Mutations in an antibody Fv against a bacterial HMA domain-containing protein

The target is a bacterial protein containing a heavy-metal-associated (HMA) domain. The site considered here consists mainly of β-strands, together with adjoining loops, part of a helix and residues near both ends of the chain.

Target sequence: MHTTQRLTIPIDGLGCGGALRAEGVLSRLPGVIRAYVNPATEMGYVEYDPGQFDLSHLRSALARAGFEAGPPSIR

Starting Fv: VH: EVKLQESGGGLVQPGGSLKLSCATSGFTFSDYYMYWVRQTPEKRLEWVAYINIVGNYIYYPDTVKGRFTISRDNAKNTLYLQMSRLKSEDTAMYYCARLVFMRGSDYWGQGTTVTVSS VL: DIVLTQSPSSLSASLGDTITITCHASQNIKDDLSWYQQKPGNIPKLLIYKASTLHTGVPSRFSGSGSGTGFTLTISSLQPEDIATYYCQQDKSLPYTFGGGTKLEIK

The two are predicted to dock like this:
Amino acid sequence: MHTTQRLTIPIDGLGCGGALRAEGVLSRLPGVIRAYVNPATEMGYVEYDPGQFDLSHLRSALARAGFEAGPPSIR
Amino acid sequence: EVKLQESGGGLVQPGGSLKLSCATSGFTFSDYYMYWVRQTPEKRLEWVAYINIVGNYIYYPDTVKGRFTISRDNAKNTLYLQMSRLKSEDTAMYYCARLVFMRGSDYWGQGTTVTVSS
Amino acid sequence: DIVLTQSPSSLSASLGDTITITCHASQNIKDDLSWYQQKPGNIPKLLIYKASTLHTGVPSRFSGSGSGTGFTLTISSLQPEDIATYYCQQDKSLPYTFGGGTKLEIK
Repeated sequence: MHTTQRLTIPIDGLGCGGALRAEGVLSRLPGVIRAYVNPATEMGYVEYDPGQFDLSHLRSALARAGFEAGPPSIR
Repeated sequence: EVKLQESGGGLVQPGGSLKLSCATSGFTFSDYYMYWVRQTPEKRLEWVAYINIVGNYIYYPDTVKGRFTISRDNAKNTLYLQMSRLKSEDTAMYYCARLVFMRGSDYWGQGTTVTVSS
Repeated sequence: DIVLTQSPSSLSASLGDTITITCHASQNIKDDLSWYQQKPGNIPKLLIYKASTLHTGVPSRFSGSGSGTGFTLTISSLQPEDIATYYCQQDKSLPYTFGGGTKLEIK
């Protein structure tokens, strides 16, 4: 049995092509299984393995890529 | 014109090994999550291996864990499945597919047949 | 593992009919369910994702509904090319799993 978790995160400042770039940032984080960024709603969706994924690094990774991110919501 | 093409299947005895390849074109391979799905002779679909875009997260169901190894070469746009210690229940058509989160698996290869029998 | 149970396992219907296929999940999977069509001799093709969203190019006579544990695929105005086996698949949690399939025949 394998435990996976999902979160959503609002991502401000998505410009032309920004959703794909933010999605790439999320997808490269350790422990991320899949990621998606919706440009219309400016919401990021991340499926992750909690044994490998460090939630505390999520917003800083987005910030280093030039995005402003709100607090994640665990679902 | 997205294209996925599997190869490397064949007839093998129990305990044997095979390496499957999935050559891809028509899309930026390194941007996509990939997996292998097999279809048994009874037409049941079973997901058997998953790899993320850079290869730093990999998952296997218990039915193949320890026997199958998924890998990818993003420079060659190719996905691989190394199978070892094969059993008769591994007999199936093996498909590669790309996965888009929240959108399912929109493209599948044509499949390659693996038959494990004495 | 999340078990998906499809019913019926096979179905025979007439051209022009409306038919429904159900998929029951052993756990709440929200709307993380897809439907695939596999015509005889062909590879599986995506019909519906996120329970109810049609994949590009899928005829509007296909529709999906449901959330949580109960899901339905509906095919209206049944056509000869709809002869296929239909599979549901969940991608809520690993391992991702498929239903057992529903074989549709036209009489």

All structures and mutational effects come from computation, and none has been measured experimentally. Numbering is sequential along each chain and follows no antibody scheme. Binder residues are labelled heavy-chain or light-chain. Each variant is built on and compared with the current lead, initially the starting Fv.

(1) Heavy-chain Y33H + light-chain S93V lowers predicted affinity. The mutations put a smaller aromatic ring in CDR-H1 and replace a hydroxyl-bearing side chain with a branched, nonpolar one in CDR-L3. Neither this variant nor the starting Fv can be placed reliably on the target, so contacts cannot explain the decline. Both mutations are dropped.

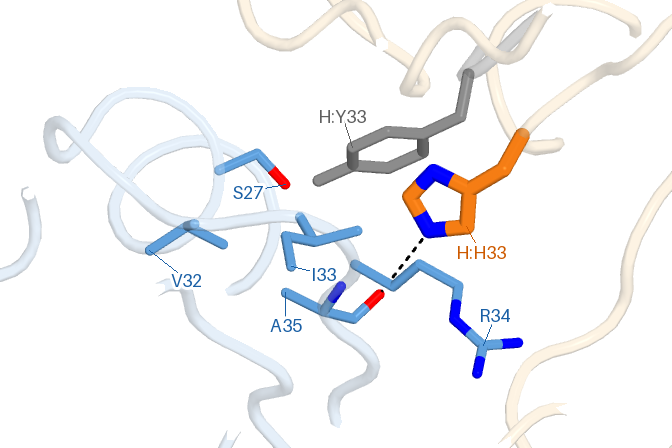
Heavy-chain Y33H near target Ser27 and Val32 to Ala35, with the old side chain gray, the new one orange and target residues blue. Dashes in these pictures mark polar contacts in a single prediction; only those that persist from model to model count as bonds in the text.

(2) Swapping in heavy-chain V54I + Y57D together with light-chain L94K + Y96F is expected to leave the Fv a weaker binder. CDR-H2 trades an aromatic ring for an acid, while CDR-L3 gains a positive charge and loses a hydroxyl. The binding geometry remains uncertain, and no single mutation can be blamed. The starting Fv stays the current lead.

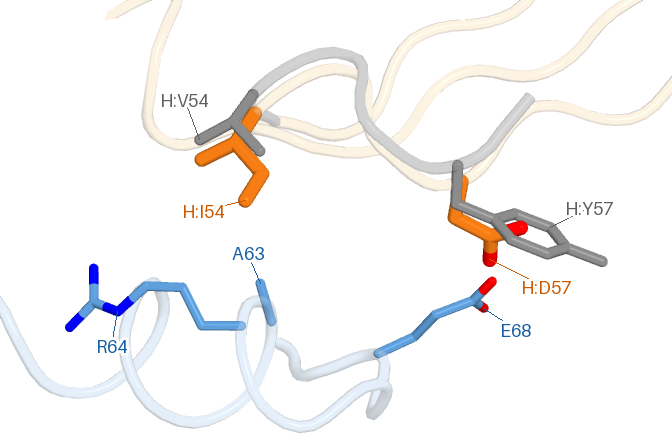
Heavy-chain V54I + Y57D with target Ala63, Arg64 and Glu68, the earlier binder superimposed on the variant's pose.

(3) With light-chain D91T, modelled binding is compromised. A CDR-L3 carboxylate gives way to a neutral, branched side chain. The acid may be useful, but without a dependable model of either complex, no lost contact can be identified. Light-chain Asp91 is retained.

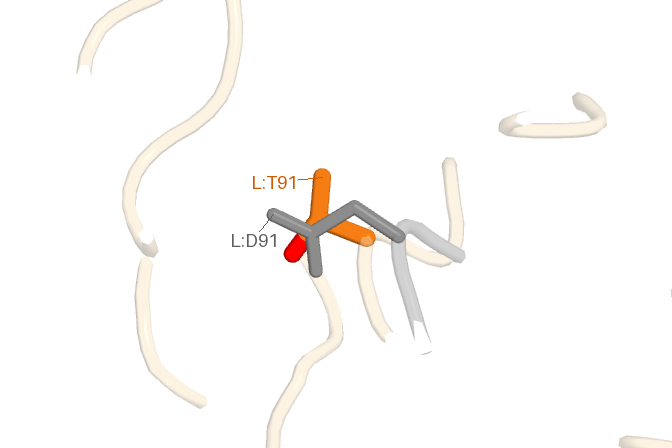
Light-chain D91T, with the earlier binder superimposed on the variant's pose and no target residue close enough to draw.

(4) Introducing light-chain K30W greatly raises predicted affinity. The Fv now adopts a well-defined orientation, with the new CDR-L1 tryptophan lying against target Arg6 and Arg75. An indole offers a broad, electron-rich face to arginine, whereas lysine would repel it, so both added packing and relief of repulsion may contribute. This variant becomes the current lead.

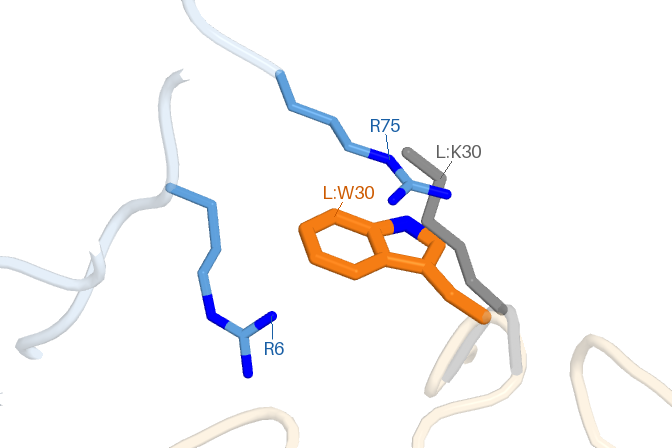
Light-chain K30W with target Arg6 and Arg75.

(5) Light-chain K92D is predicted to bind more tightly than the current lead. This CDR-L3 position keeps its backbone hydrogen bond to target Arg6 and adds a salt bridge to Arg75. Light-chain Asp32 also pairs with that arginine, and the light-chain Leu94 backbone bonds to target Thr4. Better charge complementarity apparently outweighs the packing lost by light-chain Trp30 against target Arg6 and by heavy-chain Phe101 against target Val46 and Glu47. The mutation is carried forward.

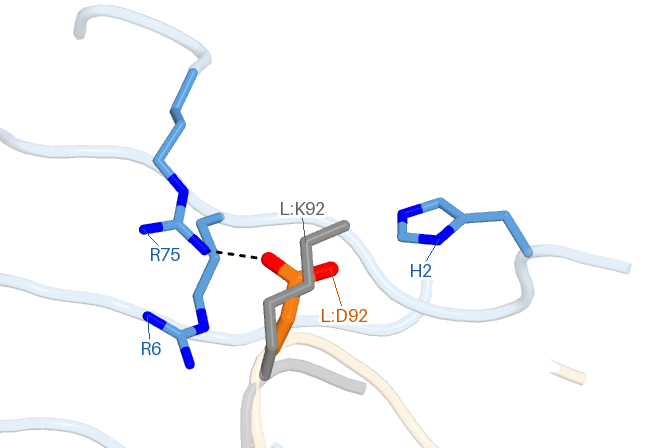
Light-chain K92D with target His2, Arg6 and Arg75.

(6) Heavy-chain Y33L + light-chain W30D sharply lowers computed affinity. The leucine still rests against target Arg34 but cannot reproduce the tyrosine's hydrogen bonds to target Ser27 and the Ala35 backbone. The aspartate keeps contact with target Arg75 and forms a salt bridge to it. Meanwhile, light-chain Lys50 comes close to the like-charged target Arg6, and light-chain Leu94 loses its bond to target Thr4. The extra salt bridge does not appear to compensate, although the two mutations' effects cannot be separated. Neither is kept.

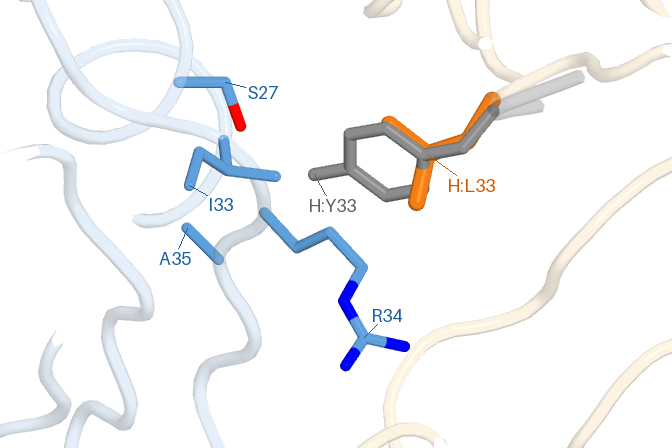
Heavy-chain Y33L with target Ser27, Ile33, Arg34 and Ala35.

(7) Swapping in heavy-chain I53L + V54D + N56S + I58T yields a stronger predicted binder. Of these CDR-H2 residues, Leu53 only grazes target Ser27, where isoleucine packed, and the other three have no persistent partner, ending faint contacts with target Arg28 and Leu29. Heavy-chain Asn52 loses a hydrogen bond to the target Val32 backbone, and heavy-chain Tyr57 leaves target Gly31. The gains lie elsewhere: heavy-chain Phe101 regains target Val46, and the light-chain Leu94 backbone bonds to target Glu47. The contacts do not clearly explain the improvement. All four mutations are carried forward.

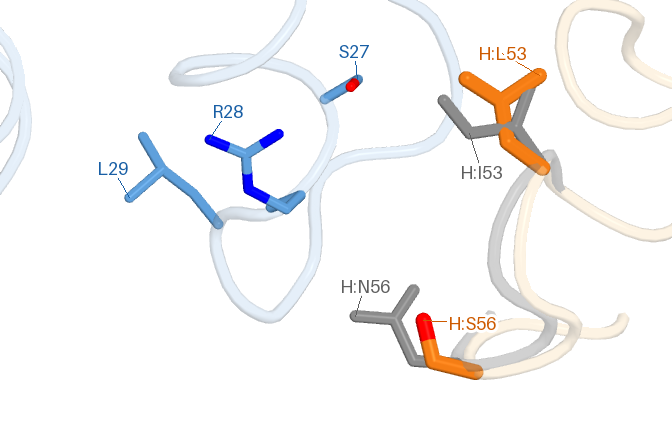
Heavy-chain I53L + N56S with target Ser27, Arg28 and Leu29.

(8) With heavy-chain Y50K, binding is expected to be severely compromised. In the current lead, this CDR-H2 tyrosine lies against target Ile33 and hydrogen-bonds to its backbone. With lysine, the Fv no longer has a reliable placement. A flexible cation is probably a poor substitute for a ring beside a nonpolar side chain, particularly with target Arg34 nearby. The tyrosine stays.

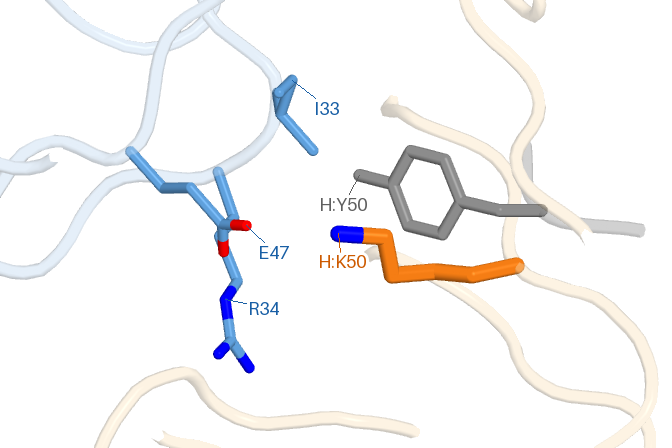
Heavy-chain Y50K with target Ile33, Arg34 and Glu47.

(9) Introducing light-chain L94N greatly lowers modelled affinity. Asparagine preserves the packing and backbone hydrogen bond that this CDR-L3 position makes with target Thr4, but loses the contact with Ile33 and the backbone bond to Glu47. Heavy-chain Phe101 also parts from target Val46. Since leucine and asparagine are similar in size, the result suggests that nonpolar character matters beside target Ile33. The mutation is discarded.

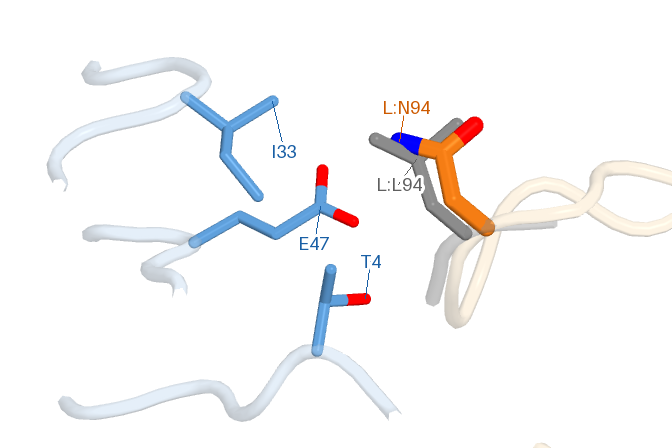
Light-chain L94N with target Thr4, Ile33 and Glu47.

(10) Light-chain P95I + Y96Q is predicted to bind far more loosely than the current lead. Position 95 has no lasting target contact in either form. Light-chain Tyr96 packs against and hydrogen-bonds to both target Arg34 and Glu47, whereas glutamine merely brushes Arg34. The light-chain Asp91 backbone also loses its bond to that arginine, and heavy-chain Tyr57 leaves target Asp49, although other heavy-chain contacts form. Removal of the tyrosine is a plausible cause, but replacing proline may also reshape CDR-L3. Neither mutation is kept.

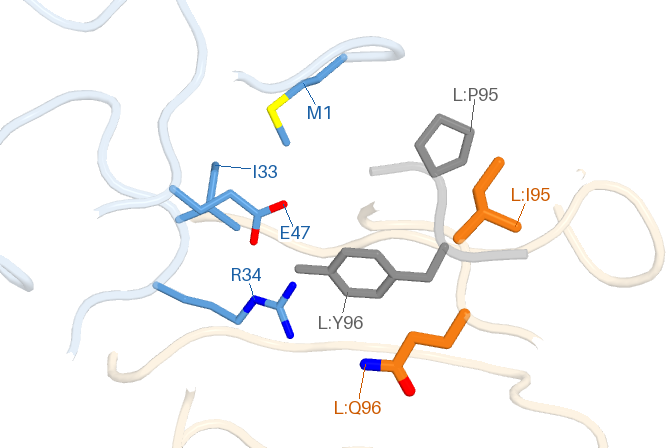
Light-chain P95I + Y96Q with target Met1, Ile33, Arg34 and Glu47.

(11) Light-chain D91T + D92K + S93T + Y96R steeply reduces predicted affinity. The variant removes the acids that pair with target Arg34 and Arg75, alters the serine resting against target Thr4, and replaces the tyrosine spanning target Arg34 and Glu47. No trustworthy binding geometry remains. A much more positive CDR-L3 probably repels the target's arginines, though the individual contributions are unresolved. The current lead is unchanged.

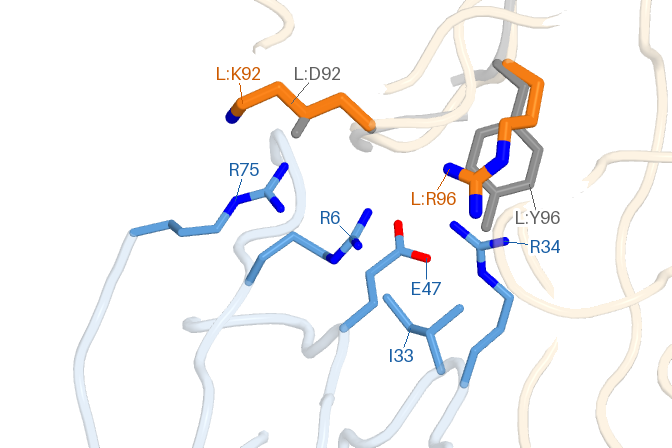
Light-chain D92K + Y96R with target Arg6, Arg34, Glu47 and Arg75, the variant superimposed on the earlier design's pose.

(12) Swapping in heavy-chain N52T + light-chain L94S is expected to leave a much weaker binder. Heavy-chain position 52 only skims target Val32 and Ile33 before and after. The serine gives up leucine's packing against target Thr4 and Ile33 and its backbone hydrogen bonds, leaving only glancing contacts. Heavy-chain Tyr57 shifts from target Ile33 and Asp49 to Pro30, while heavy-chain Tyr59 meets target Ile33. Variant 9 makes loss of the leucine the likelier cause, without excluding a heavy-chain effect. Both mutations are dropped.

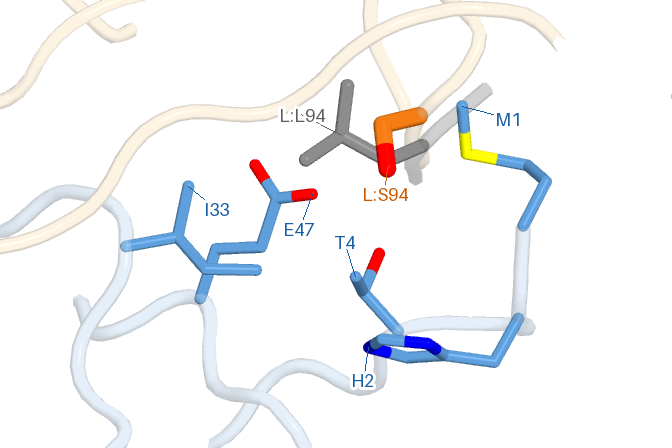
Light-chain L94S with target Met1, His2, Thr4, Ile33 and Glu47.

(13) With heavy-chain Y50P, computed binding is weakened. Proline supplies neither the packing against target Ile33 nor the hydrogen bond to its backbone. Light-chain Leu94 loses its bond to target Glu47, while heavy-chain Tyr33 gains one to target Ser27. The penalty is milder than with lysine in variant 8, which suggests that losing the tyrosine is costly and that a positive charge adds to the cost. The mutation is not retained.

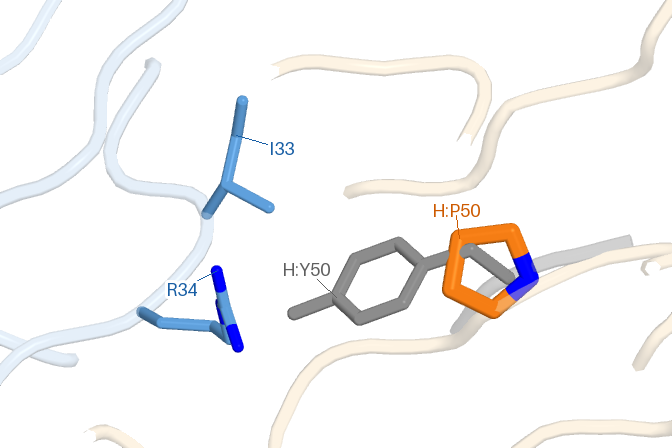
Heavy-chain Y50P with target Ile33 and Arg34.

(14) Introducing light-chain D32F drastically lowers predicted affinity. This CDR-L1 aspartate forms salt bridges with both target Arg6 and Arg75, and with phenylalanine the complex can no longer be modelled with confidence. An aromatic ring helps near the same arginines in variant 4, but there it replaces a lysine. Here it removes a complementary charge and may also crowd the interface. The aspartate stays.

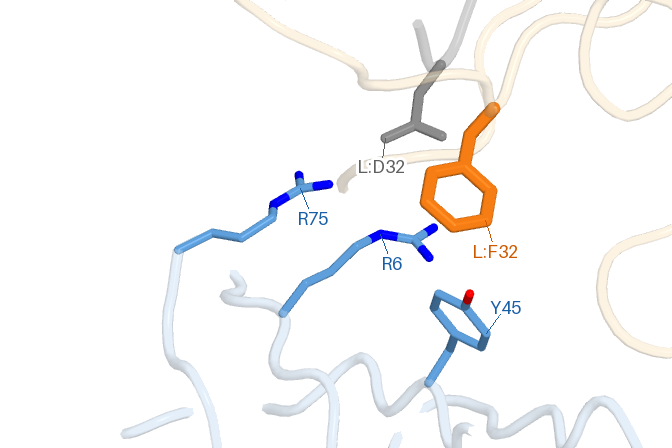
Light-chain D32F with target Arg6, Tyr45 and Arg75.

(15) Light-chain Y96N is modelled as binding far more loosely than the current lead. The short amide scarcely reaches target Arg34, and the tyrosine's packing and hydrogen bonds with Arg34 and Glu47 disappear. Backbone bonds from light-chain Asp91 and Leu94 to those same residues are lost too. With light-chain Pro95 intact, this variant shows that replacing the tyrosine alone can cause a large predicted loss, probably because its ring both reaches the target and supports neighbouring contacts. The mutation is discarded.

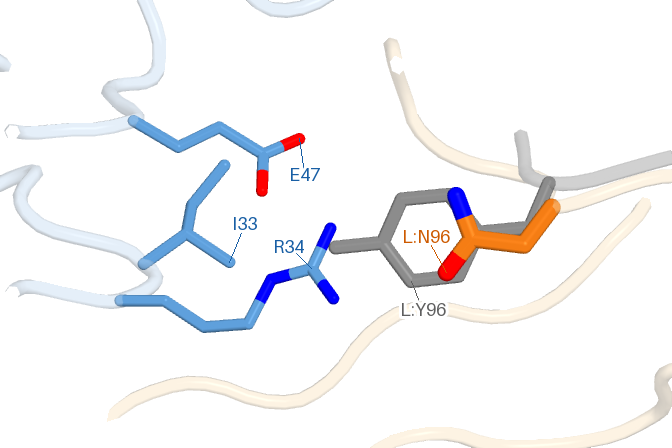
Light-chain Y96N with target Ile33, Arg34 and Glu47.

(16) Heavy-chain L99D + M102F raises predicted affinity. In CDR-H3, Asp99 forms a salt bridge with target Arg34, where leucine offered only packing. Heavy-chain Phe102 takes over methionine's contacts with target Tyr36 and Tyr45, and its ring may fit that aromatic surface better. Either mutation or both could be responsible. The gain comes despite lost contacts between heavy-chain Phe101 and target Val46 and between the light-chain Leu94 backbone and target Glu47, suggesting that these are dispensable. Both mutations are kept.

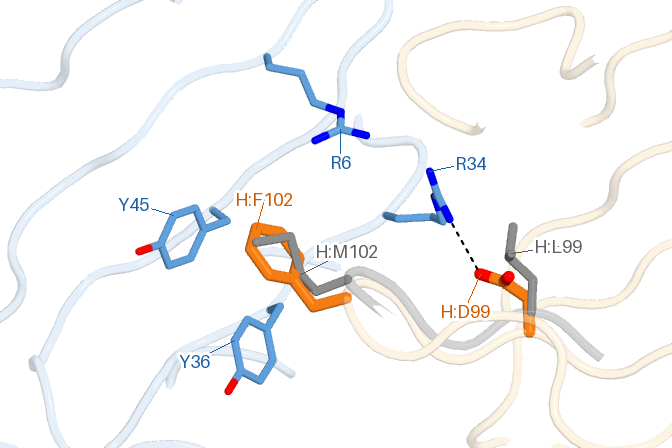
Heavy-chain L99D + M102F with target Arg6, Arg34, Tyr36 and Tyr45.

Variant 16 is the best design overall, with a confidently modelled interface and far stronger predicted binding than the starting Fv. It carries heavy-chain I53L + V54D + N56S + I58T + L99D + M102F and light-chain K30W + K92D.

Final Fv: VH: EVKLQESGGGLVQPGGSLKLSCATSGFTFSDYYMYWVRQTPEKRLEWVAYINLDGSYTYYPDTVKGRFTISRDNAKNTLYLQMSRLKSEDTAMYYCARDVFFRGSDYWGQGTTVTVSS VL: DIVLTQSPSSLSASLGDTITITCHASQNIWDDLSWYQQKPGNIPKLLIYKASTLHTGVPSRFSGSGSGTGFTLTISSLQPEDIATYYCQQDDSLPYTFGGGTKLEIK

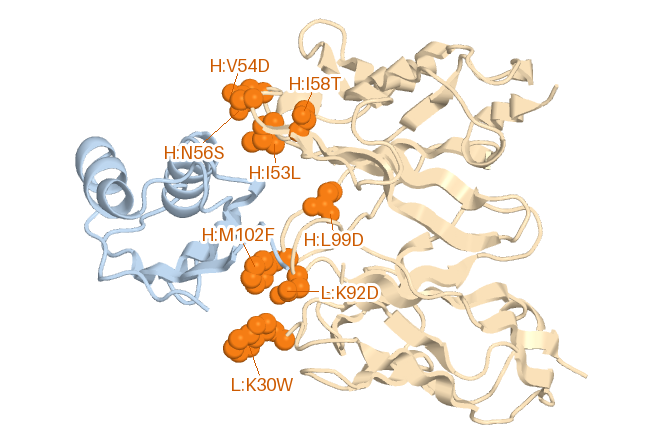
The whole final complex, with the target pale blue, the binder pale orange and side chains that differ from the start as orange spheres.

The predictions favor a binder that meets this target's arginines with acids and aromatic rings. Light-chain Asp32 pairs with target Arg6 and Arg75, and light-chain Asp92 and Trp30 also engage the latter. Target Arg34 forms salt bridges with light-chain Asp91 and heavy-chain Asp99.

Around these charges, the models favor tyrosines that both pack and hydrogen-bond: light-chain Tyr96 at target Arg34 and Glu47, heavy-chain Tyr50 at target Ile33 and, on less direct evidence, heavy-chain Tyr33 at target Arg34 and Ala35 and heavy-chain Tyr57 at target Asp49. Nonpolar side chains complete the interface, with light-chain Leu94 against target Thr4 and Ile33, and heavy-chain Phe101 and Phe102 against target Tyr36 and Tyr45. Heavy-chain positions 53, 54, 56 and 58 make little direct contact and appear to accept change.

The predictions argue against positive charge facing the arginines, small polar residues in place of light-chain Leu94 or Tyr96, removal of heavy-chain Tyr50, and trading the salt bridges of light-chain Asp32 for hydrophobic bulk.